The site on this tetratricopeptide repeat protein from Cytophagales poses a problem of mixed chemistry. Its helices present leucines, alanines and aromatic rings among histidines, arginines and a lysine, so a binder has to cover nonpolar surface while accommodating the polar and positively charged groups beside it. Every structure here is computed, and every statement about binding is deduced from those models rather than measured.

The target sequence is: MSAIQELDDNTHQQIARRSAAGNEYMEQGNYVSAIDEFRAAFKLVPEPYQDSDASLGLLASLGEAYYFTGEYLHAHAALAKAMHVPGAIGTPHIHLRLGEVQFELGNTQRAADELLRAYMGGGEEIFEGEDEKYFAFLKRNAVL

The starting design, a minibinder of 84 residues, is: MSEVERILEEVTRELNEIRRRVLERIRNSPSGGSEEDRRREELLERLDDILDEMYWYAAGGDEESLEAFNEALEEFREVLEKLR

The two are predicted to dock like this:
């Protein structure tokens, strides 16, 4: 067994443990602790992070946690990084959250684009449970 | 608002303005887009990528992240000039 393969297995186990802990904190609404676990897990992801199966979920979860704490610059950073991982563009929820974050940052052009992508992929239903202002903004700024 | 946050707002506005102009030009192209138009679209995508990295480095909070942010900003401005 090569040294690269052996390190990868141990790294996978640590990433999985941290991700699971982060997810538990998310369920509890303990977003601060969730952020700590997800950041620790992502630090273990080897470069290029785009090739790791764990990256999309970690970055999306990290962005979600930052969104709920109102740390929108950090949320943007995580969600934008997620968009460079394969599969992100096809995940309407990531577009939804990024669009909401862009709205809160005042980046109205990017917000409209991302919310539209969320709508095109997930329909009006994806906005259920979200603040009404986001769908209202989308309707004013895009042709639906 | 920190200086990094101010810079991010400024370059985001610049990118949004240039993107609008480039996409409008492409939309009005009689032949449906030239090799030049595809190159401009690729440069816009590169600017998006660099800006996203700048946001990541801005969130880092340490000296190495700040250095990476400044290097990315320099690259952003160089690529942006190719679209002017």
């Amino acid at each position: 067994m090569s040294a690269i393969q052996e390190l990868d297995d141990n790294t996978h186990q640590q990433i999985a443990r941290r991700s699971a802990a982060g997810n538990e904190y998310m369920e509890q609404g303990n977003y601060v602790s969730a952020i700590d676990e997800f950041r620790a897990a992502f630090k273990l992801v080897p470069e290029p992070y785009q090739d790791s199966d764990a990256s999309l979920g970690l970055l999306a979860s990290l962005g979600e946690a930052y969104y709920f704490t109102g740390e929108y610059l950090h949320a943007h950073a995580a969600l934008a990084k997620a968009m460079h991982v394969p599969g992100a563009i096809g995940t309407p929820h990531i577009h939804l959250r990024l669009g909401e974050v862009q709205f809160e940052l005042g980046n109205t052009q990017r917000a409209a684009d991302e919310l539209l992508r969320a709508y095109m992929g997930g329909g009006e239903e994806i906005f259920e449970g979200e603040d009404e202002k986001y769908f209202a903004f989308l309707k004013r700024n895009a042709v639906l | 608002m920190s200086e990094v946050e101010r810079i991010l707002e400024e370059v985001t506005r610049e990118l949004n303005e240039i993107r609008r102009r480039v996409l409008e030009r492409i939309r009005n192209s009689p032949s449906g887009g030239s090799e030049e138009d595809r190159r401009r679209e690729e440069l816009l995508e590169r600017l998006d990528d660099i800006l996203d990295e700048m946001y990541w480095y801005a969130a880092g909070g340490d000296e190495e992240s700040l250095e990476a942010f400044n290097e990315a900003l320099e690259e952003f401005r160089e690529v942006l000039e190719k679209l002017r």

At the outset, the binder's second helix does most of the work. Its W56 lies against the target's F42, L59, A77, A78 and K81, while Y55 covers target L73, H76 and A77, and A59 meets target H74. Binder D52 rests on target A80, hydrogen-bonds to H84 and forms a salt bridge with R110. From the first helix, E5 leans on target L73. Each step mutates the parent, meaning the best design so far, and is judged against it.

The first step, D49N, is predicted to leave binding essentially unchanged. Aspartate and asparagine alike only graze the target's H84 from the second helix, which suggests that the charge at this peripheral position matters little. The starting design remains the parent.

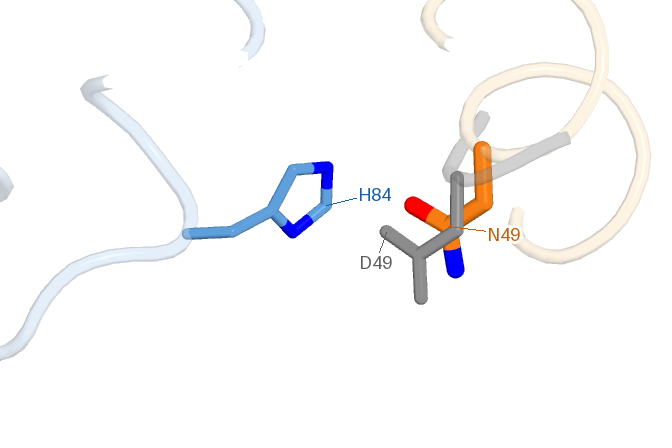
D49N is shown near target H84, with the old side chain in gray, the new one in orange and the target residue in blue. In every panel, a dashed line is a polar contact in that particular model; the text follows the consensus of the predictions, so the two can differ.

E5V/A59M makes no appreciable difference to predicted binding and is not kept. Valine preserves the glutamate's contact with target L73, while methionine reaches beyond target H74 to Y66 and A77. Binder N16 also gains a hydrogen bond to target N107. The contacts do not explain why these additions bring no benefit.

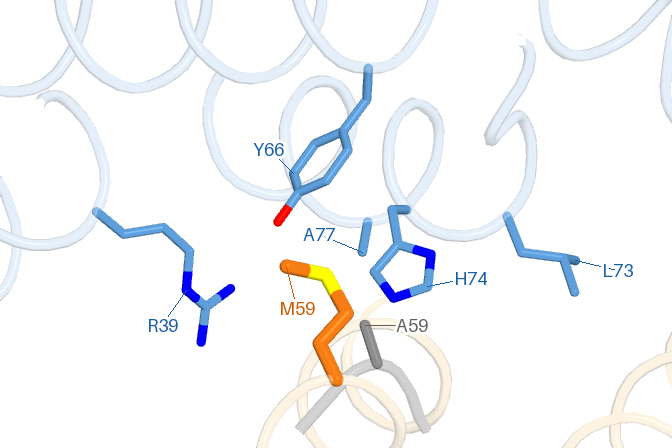
A59M is shown with target R39, Y66, L73, H74 and A77.

D52K/Y55W is predicted to diminish binding. The mutant cannot be placed reliably on the target, so there are no new contacts to read. A lysine replacing the acid that paired with target R110 could turn attraction into repulsion, and tryptophan may be too bulky for the tyrosine's place over target L73, H76 and A77. Either could be responsible, and both are dropped.

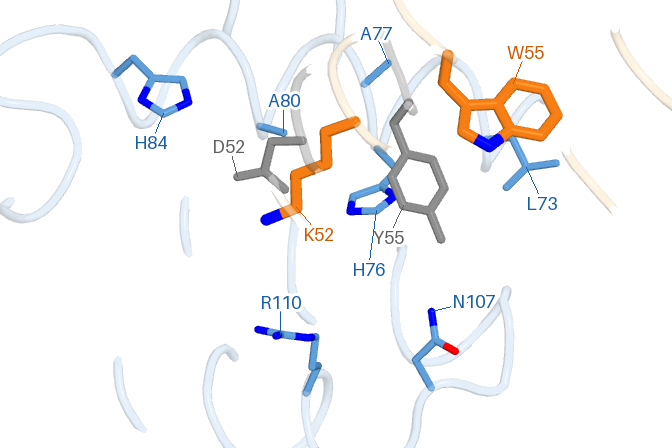
D52K/Y55W is shown with target residues including L73, H76, A77, A80, H84 and R110.

With R20K, predicted binding holds level. The arginine on the first helix only brushes target Q109, and the lysine finds no lasting partner. Binder L8 and R19 pick up contacts with target L73 and Q109, respectively, but the parent stays as it is.

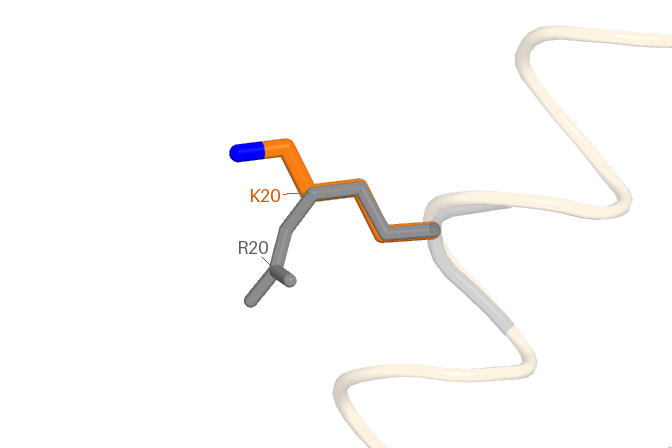
R20K is shown with the old binder laid onto the new pose and no target residue near enough to draw.

T12L has a neutral predicted effect and is set aside. Threonine sits at the very edge of contact with target N107, whereas leucine extends from the first helix onto the target loop at G106 and N107. Elsewhere the packing is reshuffled: binder Y55 trades target A77 for L105, and binder W56 loses target L59 and A78. The gains and losses may simply cancel.

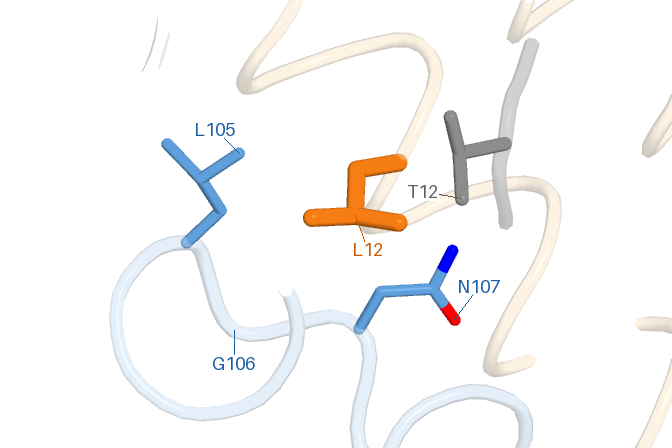
T12L is shown beside target L105, G106 and N107.

T12M/Y55A is predicted to boost binding greatly. The binder shifts, and its M12 settles on target L73, as does its L8. Alanine gives up the tyrosine's contacts with target H76 and A77 but still touches L73 and makes a backbone hydrogen bond to H74. Binder E5 moves from target L73 to a hydrogen bond with H74, and binder D48 gains a salt bridge to target R110. Removing the large ring plausibly lets both helices seat better, although neither mutation is tested alone. The double mutant becomes the parent.

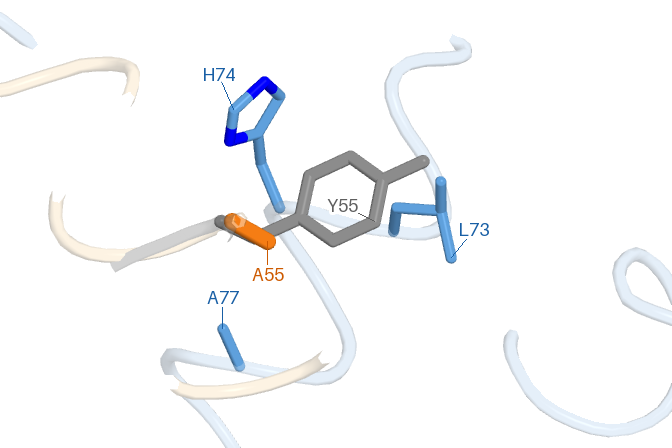
Y55A is shown with target L73, H74 and A77, the old binder overlaid on the new pose.

G60W brings a predicted boost in binding. Glycine, on the second helix, scarcely reaches target R39. Tryptophan makes a backbone hydrogen bond to that residue and lies against target R39, F42 and K43. An indole suits such a patch, since arginine and lysine offer long aliphatic stems beneath their charges. The pose adjusts again, bringing binder E5 and E9 onto target L73 and binder M12 onto target H76, at the cost of a few contacts including the E5 hydrogen bond. Some of the benefit may therefore be indirect. G60W is carried forward.

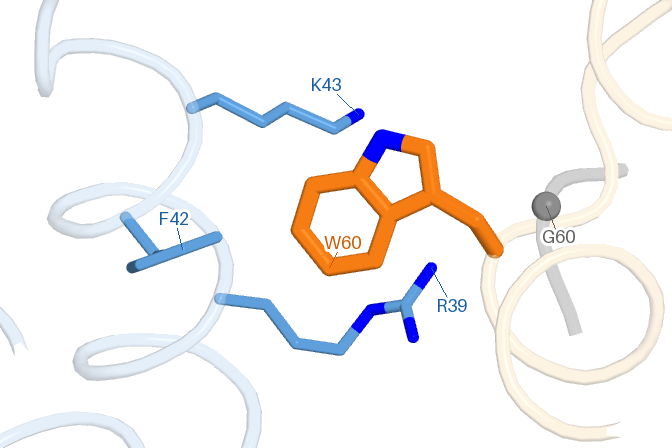
G60W is shown with target R39, F42 and K43, the old binder overlaid on the new pose.

L8F/L23A/D52P is predicted to diminish binding sharply and is discarded. Phenylalanine keeps the leucine's contact with target L73, but alanine at 23 loses target Q109. Proline touches target H76 and A77 while forfeiting the aspartate's hydrogen bond to H76 and salt bridge to R110. The binder shifts, pulling its E5 and E9 off target L73, and binder D49 now pairs with target R110. A proline within a helix is the natural suspect, as it lacks a backbone amide hydrogen, but the three effects cannot be separated.

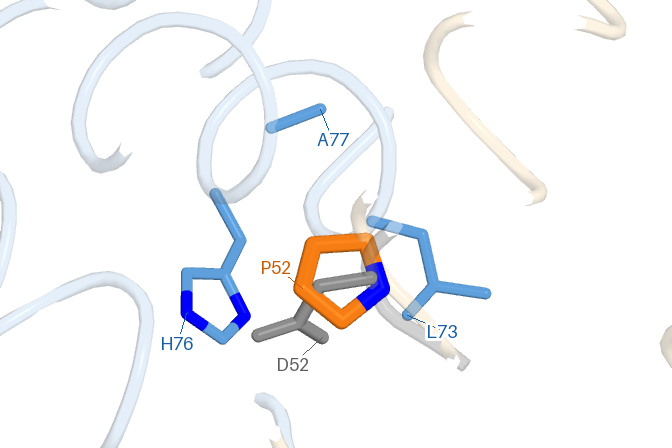
D52P is shown with target L73, H76 and A77, the old binder overlaid on the new pose.

L51K also greatly diminishes predicted binding, so the leucine stays. It only skims target H76 and R110 from the second helix, whereas lysine lies against H76 and hydrogen-bonds to it. The cost appears elsewhere: binder M12 loses target L105, binder D48 loses its packing against target R110, and binder R19 leaves target Q109 and sits close to R110. Extra positive charge near that arginine probably outweighs the new hydrogen bond, and the leucine may also help hold the binder's helices together.

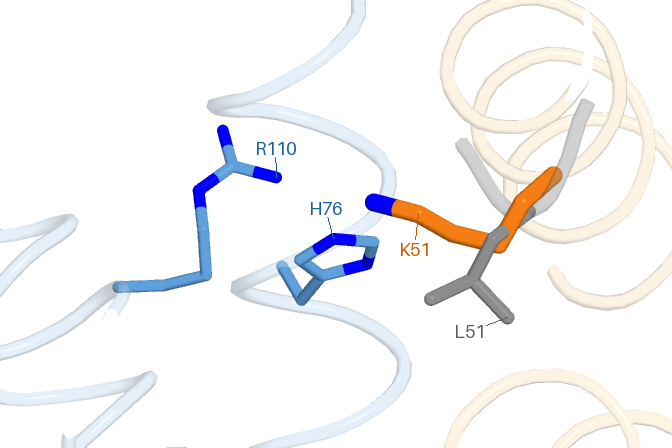
L51K is shown with target H76 and R110.

After E9F, predicted binding is much as before. The glutamate already rests on target L73, and phenylalanine keeps that contact while adding target L105. More nonpolar surface at this spot on the first helix apparently earns little, and the parent stands.

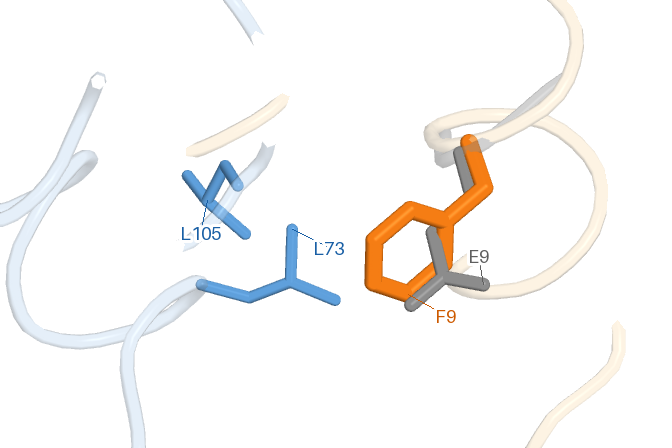
E9F is shown with target L73 and L105.

L8V/N16Y/D48E is predicted neither to boost nor to diminish binding. Valine still meets target L73, and glutamate preserves the salt bridge to target R110. Tyrosine exchanges the asparagine's hydrogen bond to target N107 for packing against N107 and R110. Binder E5 regains its hydrogen bond to target H74, while binder M12 loses target L73 and L105. This looks like an even trade, and none of the three is kept.

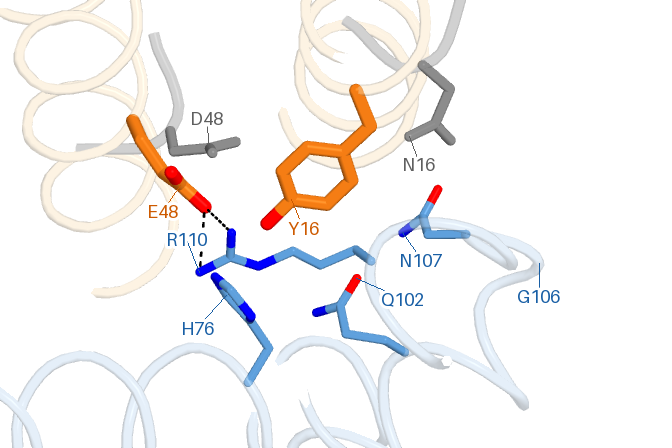
N16Y and D48E are shown with target H76, Q102, G106, N107 and R110.

E9D is predicted to diminish binding and is rejected. The charge is the same, but the side chain is a methylene shorter and now hardly reaches target L73. Since both glutamate and phenylalanine serve here, the likely requirement is enough reach to lie against that leucine.

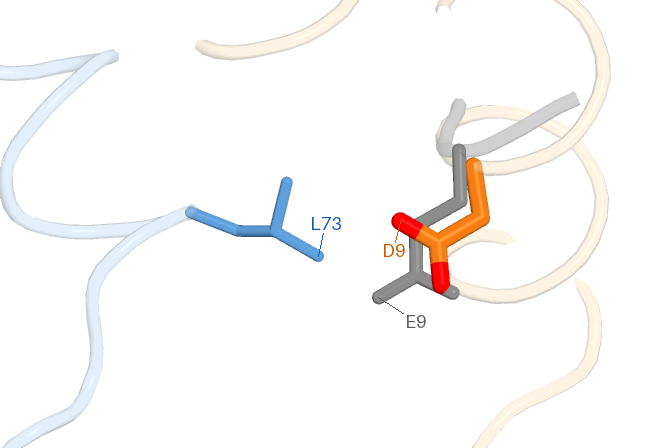
E9D is shown beside target L73.

Predicted binding is diminished by E5G/E9K as well. Both glutamates lay against target L73, and neither replacement holds a steady contact. As the pose shifts, binder M12 loses target H76 and L105, binder N16 loses its hydrogen bond to target N107, and binder R19 approaches the like-charged target R110. The first helix seems to have loosened its hold, and new contacts from the second do not compensate. Both glutamates stay.

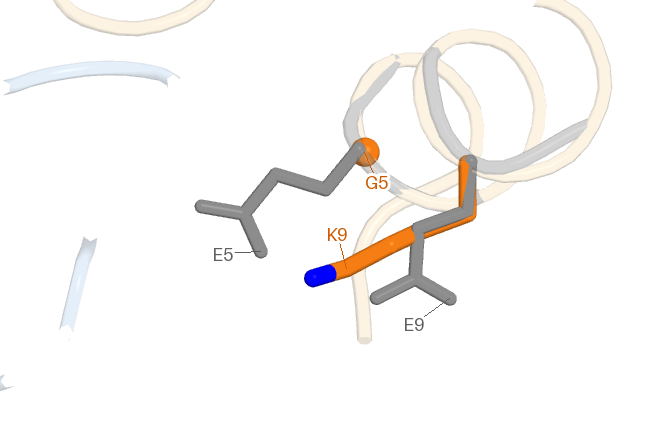
E5G/E9K is shown with the old binder laid onto the new pose and no target residue near enough to draw.

R13K/A59Y/W60M is predicted to boost binding. Position 13 has no persistent target contact in either form. At binder position 59, alanine touched target H74 and made a backbone hydrogen bond to R39. Tyrosine spreads across target R39, Y66, H74 and A77 and hydrogen-bonds to R39 and Y66. Methionine at 60 gives up all the tryptophan's contacts, while binder E5 recovers its hydrogen bond to target H74. The tyrosine, offering both a ring and a hydroxyl to a partly polar patch, is the likeliest contributor, but no variant isolates it. All three mutations pass into the new parent.

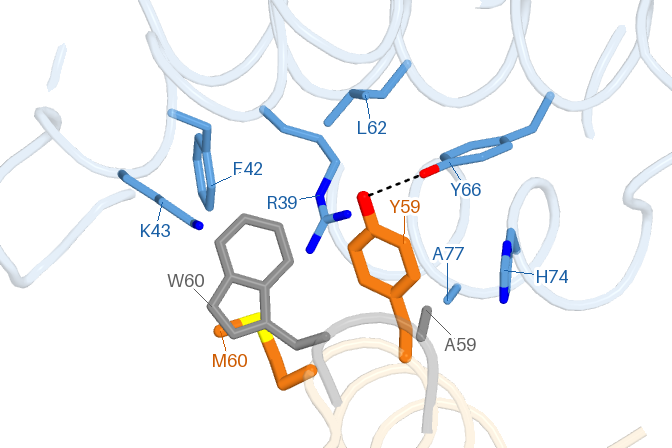
A59Y and W60M are shown with target R39, F42, K43, L62, Y66, H74 and A77.

P30G leaves predicted binding where it was. This position lies in a binder loop, and neither residue engages the target, so any added flexibility seems to go unfelt at the interface. The proline is retained.

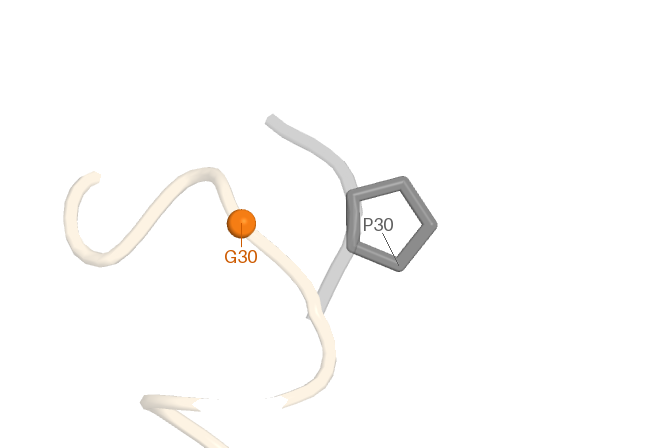
P30G is shown with the old binder laid onto the new pose and no target residue near enough to draw.

D48N/W56L is predicted to diminish binding severely, and no trustworthy pose emerges. Asparagine removes a charge that paired with target R110, and leucine is probably too small to span target F42, L59, A77, A78 and K81 as the indole did. Two separate anchors change at once, so the loss cannot be assigned to either. Neither mutation is kept.

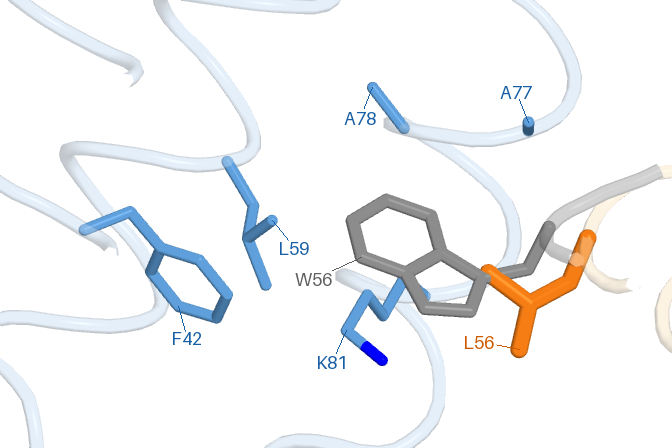
W56L is shown with target F42, L59, A77, A78 and K81.

E9L/D49E produces no real change in predicted binding, and the parent stands. Leucine maintains the contact with target L73, consistent with the need for reach at position 9, while neither acid at 49 has a steady partner. Binder M12 slides from target L73 and H76 to N107 without evident net cost.

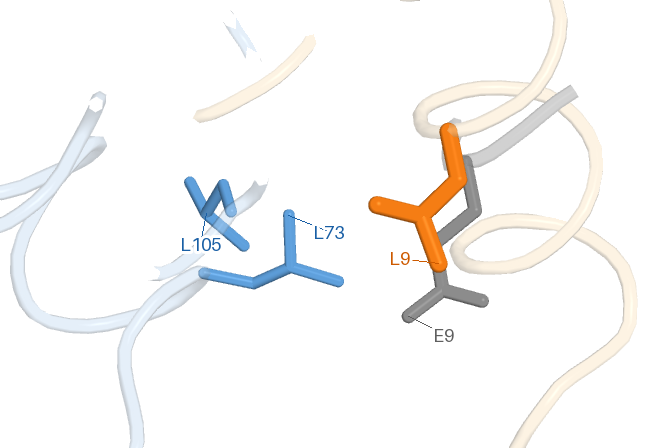
E9L is shown with target L73 and L105.

The best design overall is thus T12M/R13K/Y55A/A59Y/G60M relative to the start. It is predicted to bind far better than the starting design, and its interface is modelled with confidence.

Its sequence is: MSEVERILEEVMKELNEIRRRVLERIRNSPSGGSEEDRRREELLERLDDILDEMAWYAYMGDEESLEAFNEALEEFREVLEKLR

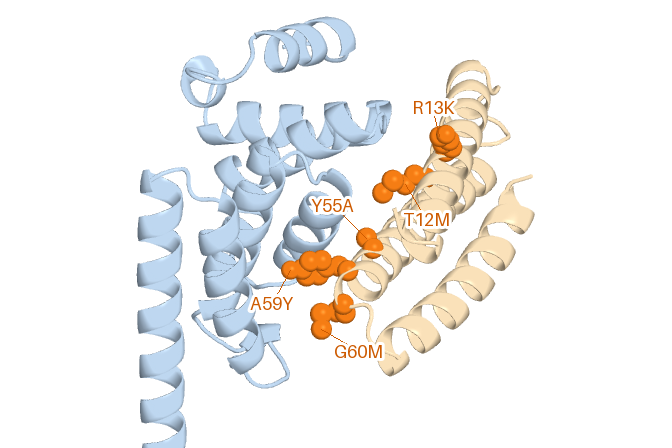
The whole final complex is shown with the target in pale blue, the binder in pale orange and the side chains that differ from the start as orange spheres.

For this target, the predictions favor a binder that engages with both helices. On the second, they favor a large aromatic at 56 for the target patch around F42, L59 and A77, and acids at 48 and 52 facing target R110, with glutamate tolerated at 48. They also favor an aromatic reaching toward target R39, supplied by tryptophan at 60 or, in the best design, by a hydrogen-bonding tyrosine at 59. A small residue at 55 does well in combination with methionine at 12.

On the first helix, the models favor side chains at 5, 8 and 9 that lie against target L73, whether glutamate or nonpolar. Binder M12 bridges target L73, H76 and L105, binder N16 hydrogen-bonds to the target loop at G106 and N107, and binder R19 and L23 cover target Q109. The predictions argue against shortening position 9 to aspartate or putting lysine at 51 near target R110. With less certainty, because these changes came in combinations, they also disfavor lysine or proline at 52, tryptophan at 55, glycine at 5 with lysine at 9, and a neutral residue at 48 with a smaller one at 56.